# Design review: a helical minibinder against a DUF493 protein

The starting design was a 91-residue helical minibinder modeled against a DUF493 domain-containing protein from Gammaproteobacteria. Its first two helices and their connecting loop lay across the target's strands.

Target sequence: MCAQEKPIIKFPCDYPIKVIGDATPEFSEHVESVMNRQVGVRKYRKLSEKLSKNNTWVASTFIIKATSEEQVMTLSNCLKDDKCVKMVI

Starting design: GVSALRRLVDMFEDMYELLVDDEVESEILIERVYYTVMRMYEEIARAVERELARSRSSAERIALRAMKERLDKLIERVEEWYEERRRRLQQ

Backbone model:
Amino acid sequence: MCAQEKPIIKFPCDYPIKVIGDATPEFSEHVESVMNRQVGVRKYRKLSEKLSKNNTWVASTFIIKATSEEQVMTLSNCLKDDKCVKMVI
Amino acid sequence: GVSALRRLVDMFEDMYELLVDDEVESEILIERVYYTVMRMYEEIARAVERELARSRSSAERIALRAMKERLDKLIERVEEWYEERRRRLQQ
Repeated sequence: MCAQEKPIIKFPCDYPIKVIGDATPEFSEHVESVMNRQVGVRKYRKLSEKLSKNNTWVASTFIIKATSEEQVMTLSNCLKDDKCVKMVI
Repeated sequence: GVSALRRLVDMFEDMYELLVDDEVESEILIERVYYTVMRMYEEIARAVERELARSRSSAERIALRAMKERLDKLIERVEEWYEERRRRLQQ
């Protein structure tokens, strides 16, 4: 039984993160600001960016040089601090 | 209510392609996306079924059944996507 299965991630590592929210300049500005502040401009890159069919939503996928689970959790919380961000996966 | 559920289903359909249509081949991300989508489906489907059980309006019941069909079709595509992505990782 795998009722209590937790993925084991060993840090430091290249950690993927997907951020989804409003397809607006405010979203891009917020996400970039948080990534620069929490991760550092030389420690992440955007892997992809997609708009929904009706251009309402945007998804940006990043890979970051993550040093700890705490860093990833803090990053996720900071990304969600603005209502323009709907999901962080 | 029915109108709130409709908005959730519409949003899920709009977002699903952003969630699953990812060219990044990270096993970690694929698993997290799949798990997230399945949990969203389960929550919305459960809410639709509860509203169906409570509804006495023929029009509402027709709309709720249509929502369930939309959700079920999306899940079929999600499963196909997941199996294809898993296959590529095992190459």

On binder helix 1, Met11, Met15 and Leu19 covered a patch formed by target Ile20, Trp57 and Met87. Binder Leu18 nestled among target residues from Lys50 to Ala59, and its backbone hydrogen-bonded to target Lys18. The binder's loop ran past target Lys50 and Leu47, while helix 2 met target Tyr15, Pro16, Met87 and Ile89.

All effects on binding were estimated from computed structures, and none was tested experimentally. Each design was compared with its parent, the best design up to that point. Residues below belong to the binder unless assigned to the target.

## p.Met15Glu + p.Leu19Glu + p.Ile28Leu

Given p.Met15Glu + p.Leu19Glu + p.Ile28Leu, the binder was predicted to bind worse than its parent. Met15 had rested against target Ile20, Trp57 and Met87, whereas Glu15 only grazed the patch. Glu19 stayed against it and reached target Ile89, and residue 28 moved from target Pro16 to Ile9. Placing carboxylates on a nonpolar surface was the likely cost.

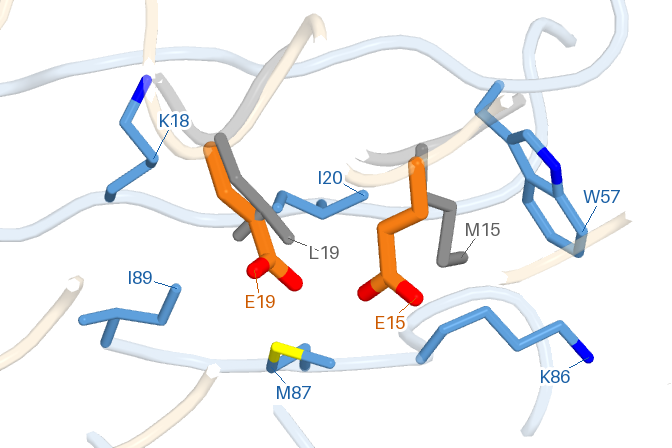
p.Leu19Glu + p.Met15Glu near target Ile20, Trp57 and Met87, with old side chains gray, new ones orange and target residues blue. Each close-up shows one of several predicted models, with close polar atoms joined by dashes; only those that persist from model to model count as bonds in the text.

## p.Ile28Ser + p.Leu29Phe

The p.Ile28Ser + p.Leu29Phe design performed better than the parent in the predictions and replaced it. Leu29 had touched only target Pro16, while the larger Phe29 ring also reached target Lys18 and Ile89. Ser28 traded target Pro16 for Ile9. In the loop, Asp21 gained a salt bridge to target Lys18, and Glu23 gained hydrogen bonds to target Ser48 and Thr61. Broader aromatic coverage plausibly helped, although neither mutation was tried alone.

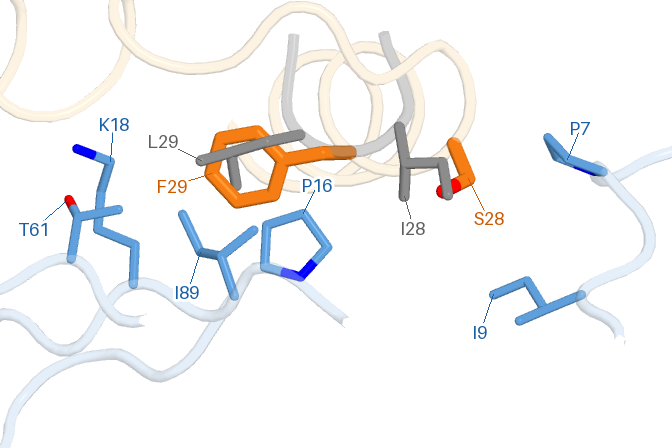
p.Leu29Phe + p.Ile28Ser near target Ile9, Pro16, Lys18 and Ile89.

## p.Arg32Val + p.Thr36Trp

For predicted binding, p.Arg32Val + p.Thr36Trp was strongly detrimental. Arg32 had lain along target Tyr15 and Ile89, hydrogen-bonding to that tyrosine and to the backbone of target Pro16. Valine, short and without side-chain donors, touched only target Pro7. Trp36 kept threonine's contact with target Ile89, so the lost arginine bonds seemed the likelier cause.

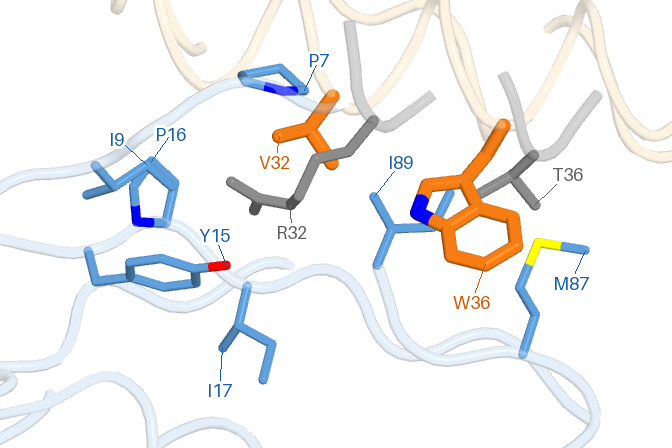
p.Arg32Val + p.Thr36Trp with target Pro7, Tyr15, Pro16 and Ile89.

## p.Asp14Ala + p.Leu18Glu + p.Phe29Tyr

The binder with p.Asp14Ala + p.Leu18Glu + p.Phe29Tyr was computed to underperform the parent by a wide margin. Glu18 kept the backbone bond to target Lys18 but lost leucine's contacts with target Ser52, Trp57 and Val58, suggesting that a charge suited this niche poorly. Ala14 gave up the hydrogen bond to target Asn54, and Tyr29 retained only target Pro16. Any of these losses could have contributed.

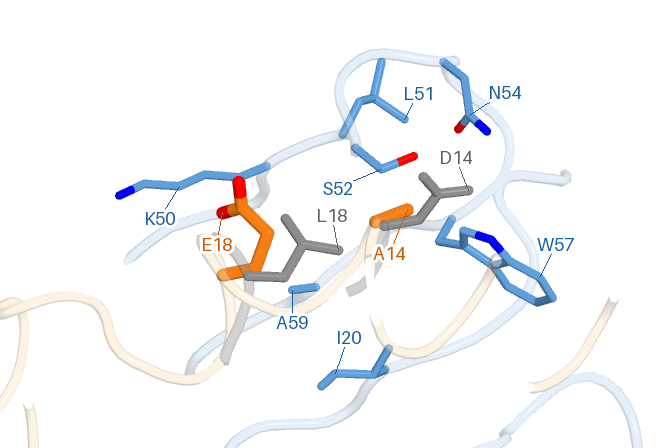
p.Leu18Glu + p.Asp14Ala with target Lys50, Asn54, Trp57 and Ala59.

## p.Met15Ile + p.Leu19Arg + p.Glu23Tyr

With p.Met15Ile + p.Leu19Arg + p.Glu23Tyr, the binder was expected to bind less well. The shorter Ile15 no longer reached target Lys86 or Met87, and Arg19 brought a charge to the nonpolar patch. Tyr23 made no lasting contact, forfeiting glutamate's salt bridges to target Lys18 and Lys50 and its hydrogen bonds. Asp22 took over bonds to target Lys18 and Thr61, apparently without making up the difference.

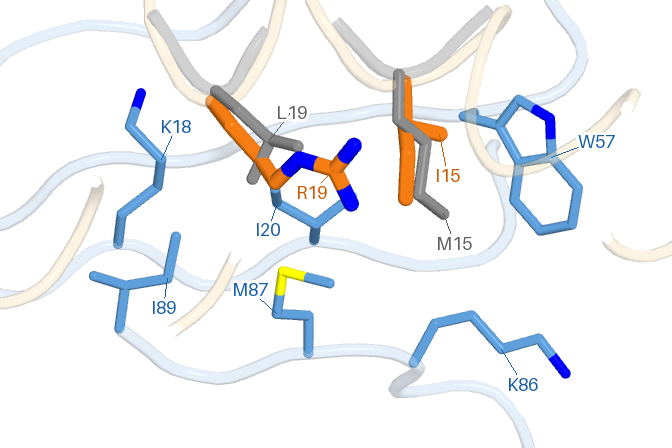
p.Leu19Arg + p.Met15Ile near target Ile20, Trp57, Lys86 and Met87.

## p.Val24Met + p.Arg32Met

In the modeling, the p.Val24Met + p.Arg32Met design fared far worse than the parent. Residue 24 stayed against target Pro16. Met32 touched target Lys6, Pro7 and Ile89 but lacked the bonds to target Tyr15 and Pro16, and Glu23 lost its hydrogen bonds too. A long, flexible side chain seemed insufficient at position 32 without arginine's polar tip.

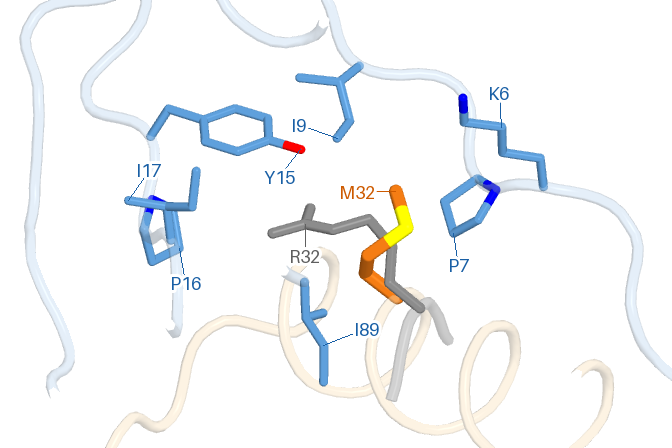
p.Arg32Met with target Lys6, Pro7, Tyr15, Pro16 and Ile89.

## p.Leu18Tyr + p.Arg32Lys

The binder carrying p.Leu18Tyr + p.Arg32Lys fell far short of the parent in predicted binding. Tyr18 hydrogen-bonded to the backbone of target Ser52 and Lys53 but left target Lys50, Trp57 and Val58. Lys32 preserved the charge and the bond to target Tyr15, yet missed the backbone of target Pro16. Its single amine may have been unable to bridge partners as arginine's broad guanidinium group did.

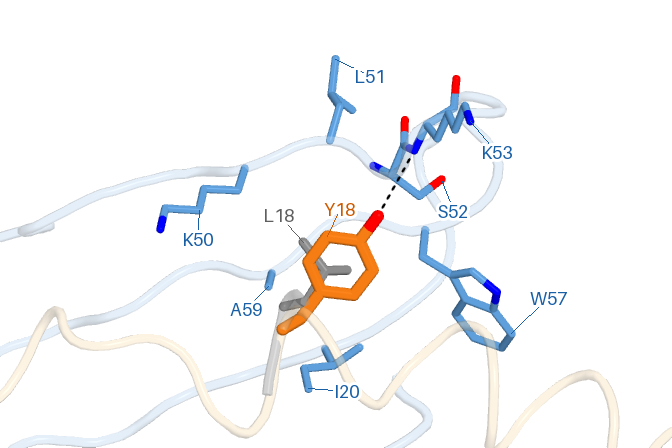
p.Leu18Tyr with target Ser52, Lys53, Trp57 and Ala59.

## p.Glu23Thr + p.Arg32Trp

The pair p.Glu23Thr + p.Arg32Trp was detrimental to modeled binding. Thr23 hydrogen-bonded to target Ser48 and Lys50 but, being neutral, could not keep the salt bridges. Trp32 held on to target Ile89 alone. Both mutations removed polar interactions, and their shares of the decline could not be separated.

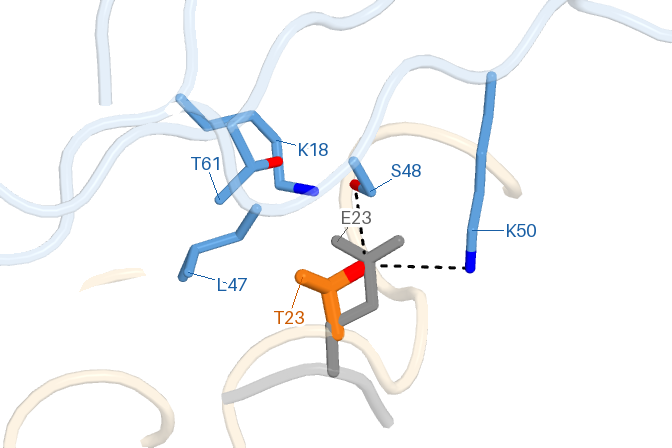
p.Glu23Thr with target Lys18, Ser48, Lys50 and Thr61.

## p.Leu19Ala + p.Asp21Ser + p.Val24Ile

Given p.Leu19Ala + p.Asp21Ser + p.Val24Ile, the binder was predicted to bind better, and it became the parent. Ala19 gave up leucine's contacts with target Ile20 and Met87, but its backbone now hydrogen-bonded to target Lys18. Ser21 replaced aspartate's salt bridges with a hydrogen bond to the same lysine, while Asp22 gained a salt bridge to it. Ile24 remained on target Pro16.

On helix 2, Arg32 added a bond to the backbone of target Ile89, and Val33 met that residue. A smaller residue 19 may have let the binder settle around the lysine, outweighing the hydrogen bonds that Glu23 lost, but no design isolated that effect.

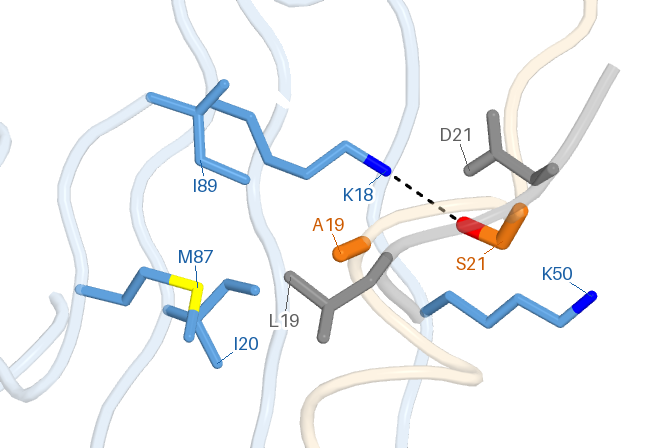
p.Leu19Ala + p.Asp21Ser with target Lys18, Ile20, Lys50 and Met87.

## p.Leu18Tyr + p.Asp22Asn + p.Arg32Leu

The p.Leu18Tyr + p.Asp22Asn + p.Arg32Leu design was computed to perform much worse than its parent. Tyr18 touched only target Lys50, and Asn22 lost aspartate's links to target Lys18, Ser48 and Thr61. Leu32 lay toward the target's N-terminal segment without hydrogen bonds. The binder also shifted on the target, perhaps because several anchoring points had changed at once.

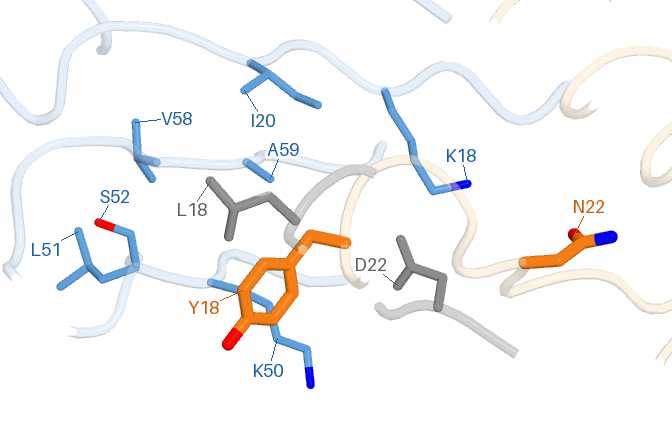
p.Leu18Tyr + p.Asp22Asn with target Lys18, Ile20, Lys50 and Ala59.

## p.Met11Tyr + p.Met40Leu + p.Ile75Phe

The binder with p.Met11Tyr + p.Met40Leu + p.Ile75Phe was predicted to outbind the parent, and all three mutations were carried forward. Tyr11 leaned on target Trp57 as methionine had, residue 40 still only brushed target Met87, and residue 75 on helix 3 stayed out of the interface. Aromatic pairing or better internal packing was conceivable, but the contacts did not explain the gain.

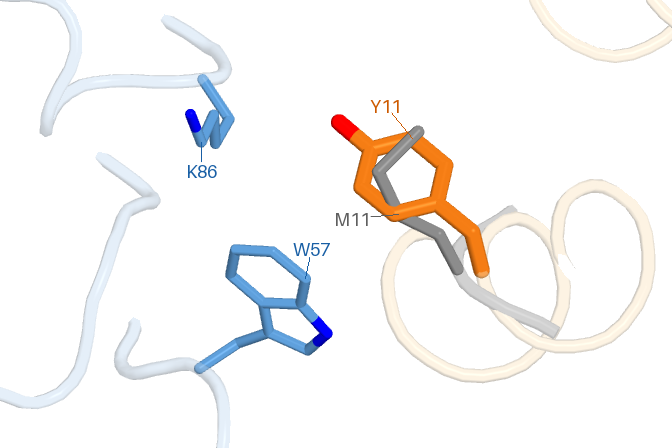
p.Met11Tyr with target Trp57 and Lys86.

## p.Leu18Tyr + p.Val20Ser + p.Arg32Trp

For computed binding, p.Leu18Tyr + p.Val20Ser + p.Arg32Trp was highly unfavorable. The design could not be placed reliably on the target, so its contacts were unknown. Val20 had merely skimmed target Lys18, which made replacement of the extensively engaged Leu18 and Arg32 the more plausible cause.

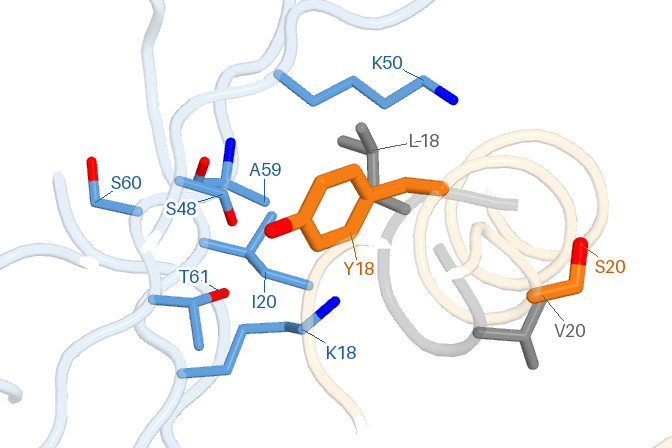
p.Leu18Tyr + p.Val20Ser overlaid on the parent's pose, with target Lys18, Ile20, Lys50 and Ala59.

## p.Glu13Leu + p.Leu18Tyr + p.Asp22Pro

With p.Glu13Leu + p.Leu18Tyr + p.Asp22Pro, the binder was expected to bind far worse. Leu13 lost a salt bridge to target Lys53, Tyr18 kept only target Ser52, and Pro22 made none of aspartate's bonds. The backbone bonds from residues 18 and 19 to target Lys18 also disappeared. Retaining Arg32 was apparently not enough once helix 1 and the loop were disturbed.

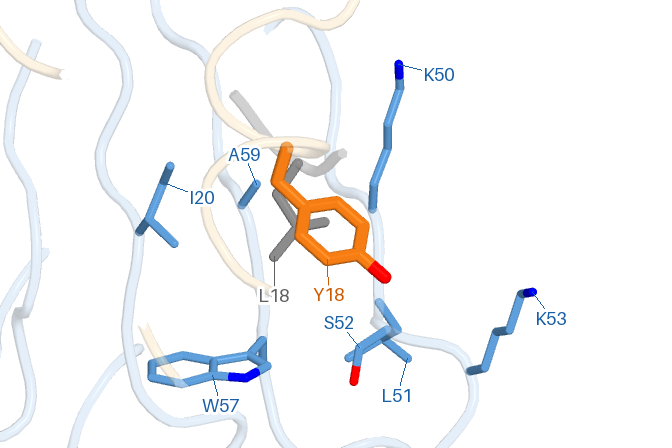
p.Leu18Tyr with target Ile20, Lys50, Ser52 and Trp57.

## p.Val48Leu + p.Arg77Glu + p.Glu83Arg

The p.Val48Leu + p.Arg77Glu + p.Glu83Arg design performed about on par with the parent in the predictions and was not kept. None of these positions on helices 2 and 3 engaged the target before or after, which probably explained why even charge reversals mattered little.

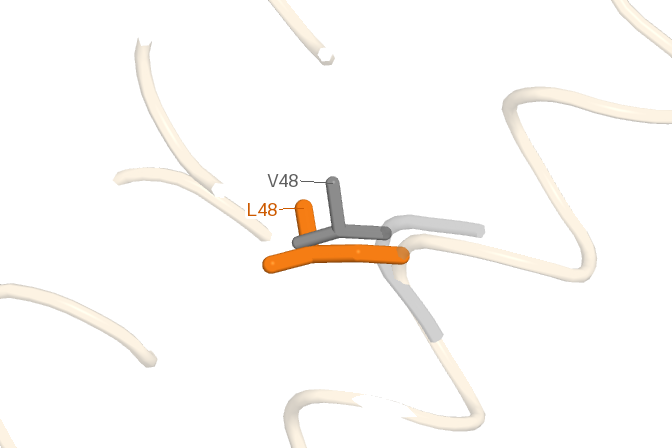
p.Val48Leu, with no target residue near enough to be drawn.

## p.Asp14Trp + p.Thr36Tyr

The binder with p.Asp14Trp + p.Thr36Tyr trailed the parent in modeled binding. Trp14 kept target Trp57 and exchanged target Ser52 for Asn54, while Tyr36 touched target Met87 and Ile89 as threonine had. Ala19 lost its backbone bond to target Lys18, although Ser21 gained one to target Lys50. The larger rings may have disturbed the fit, but the contacts gave no clear answer.

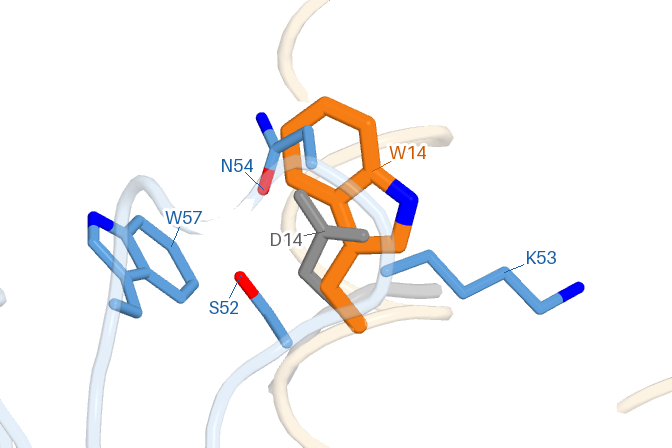
p.Asp14Trp with target Ser52, Lys53, Asn54 and Trp57.

## p.Met15Asn + p.Ser21Glu + p.Phe29Thr

The combination p.Met15Asn + p.Ser21Glu + p.Phe29Thr was severely detrimental to predicted binding. No trustworthy bound arrangement emerged. In the parent, Met15 had covered target Ile20, Trp57 and Met87, Phe29 had covered target Pro16, and Ser21 had bonded to target Lys18. Small polar residues at 15 and 29 probably removed nonpolar contact from both helices.

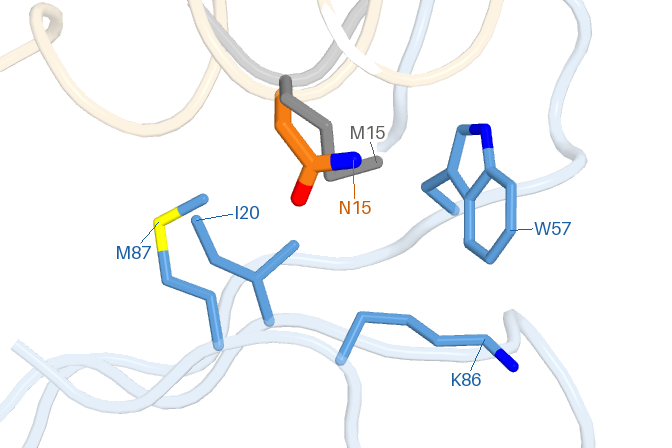
p.Met15Asn with target Ile20, Trp57, Lys86 and Met87.

## p.Ile24Leu + p.Arg32His

Given p.Ile24Leu + p.Arg32His, the binder was predicted to bind worse. Leu24 preserved the contact with target Pro16. His32 still touched target Ile89 but made none of arginine's hydrogen bonds, presumably for lack of reach. Because the change at 24 was conservative, position 32 was the stronger suspect.

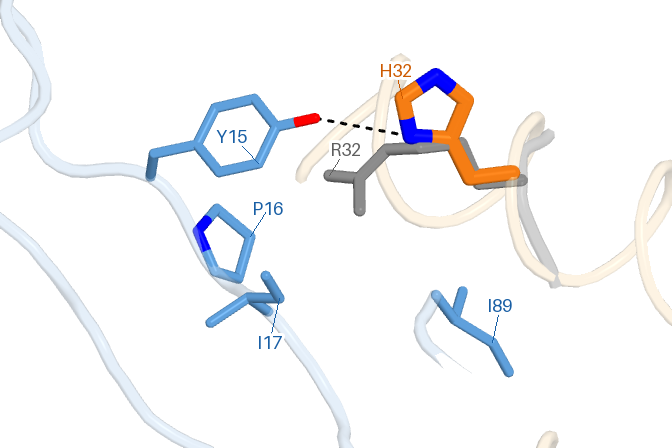
p.Arg32His with target Tyr15, Pro16, Ile17 and Ile89.

## p.Ile24Met + p.Arg32Trp + p.Thr36Val

As modeled, the p.Ile24Met + p.Arg32Trp + p.Thr36Val design did far worse than the parent. Met24 stayed on target Pro16, Trp32 lay against target Lys6, Pro7 and Ile89 without hydrogen bonds, and Val36 lost target Met87. Leu18 and Ala19 also lost their backbone bonds to target Lys18. New contacts near the target's N-terminus did not appear to compensate.

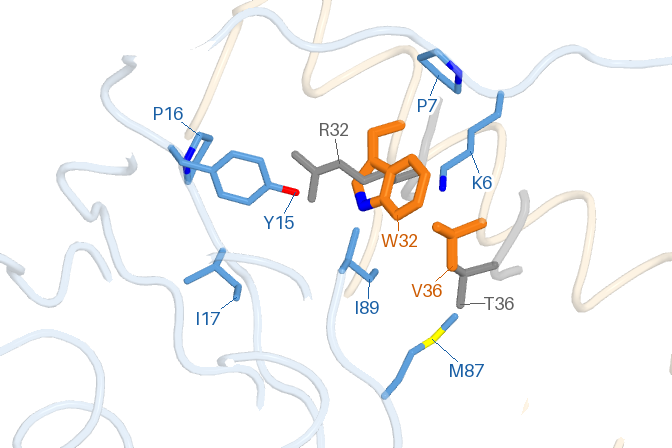
p.Arg32Trp + p.Thr36Val with target Pro7, Tyr15, Met87 and Ile89.

## p.Tyr11Met + p.Arg32Val

The binder with p.Tyr11Met + p.Arg32Val was predicted to underperform the parent greatly. The restored Met11 still met target Trp57. Val32 kept only a nonpolar contact with target Ile89, and Ala19 lost its bond to target Lys18. The missing arginine network probably dominated, although reversing the mutation at 11 may have added to the loss.

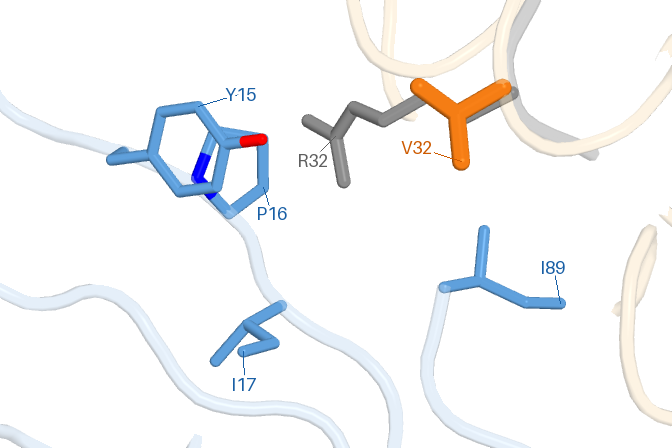
p.Arg32Val with target Tyr15, Pro16, Ile17 and Ile89.

## The resulting design

The best design combined p.Met11Tyr + p.Leu19Ala + p.Asp21Ser + p.Val24Ile + p.Ile28Ser + p.Leu29Phe + p.Met40Leu + p.Ile75Phe. It was predicted to bind far better than the starting design, and its interface was modeled with confidence.

Final sequence: GVSALRRLVDYFEDMYELAVSDEIESESFIERVYYTVMRLYEEIARAVERELARSRSSAERIALRAMKERLDKLFERVEEWYEERRRRLQQ

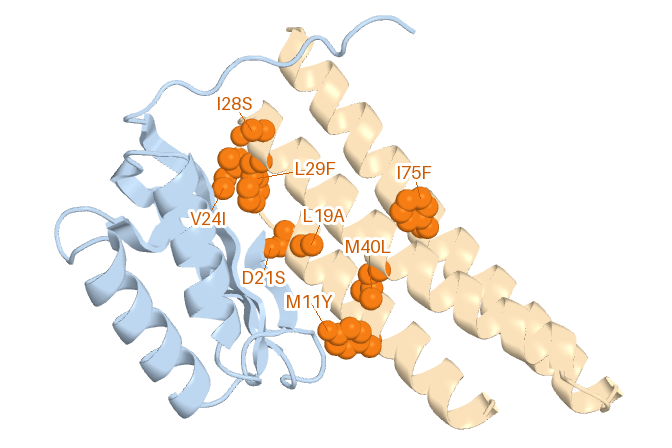
The whole final complex, with the target pale blue, the binder pale orange and side chains that differ from the start shown as orange spheres.

## What this target wants from a binder

On helix 1, the predictions favored nonpolar side chains over target Ile20, Trp57, Ala59 and Met87, supplied by Met15 and Leu18. Every design that replaced either fared worse, and those with glutamate or tyrosine at 18 fared far worse. Tyr11 and Asp14 also bordered target Trp57, while Glu13 paired with target Lys53.

Around target Lys18, the favored arrangement was polar: backbone hydrogen bonds from Leu18 and a small Ala19, a hydrogen bond from Ser21, and an acidic Asp22 that also reached target Ser48 and Thr61.

On helix 2, the predictions favored phenylalanine at 29 over target Pro16, a compact threonine at 36, and arginine at 32 bonding to target Tyr15 and the backbone of target Pro16 and Ile89. Designs with valine, leucine, methionine, tryptophan, histidine or even lysine at 32 all lost ground.

Mutations always came in groups, so these preferences remained inferences. Taken together, the predictions argued against replacing Arg32, enlarging Leu18, putting charges on the nonpolar patch, or trading the central hydrogen bonds for contacts near the target's N-terminus.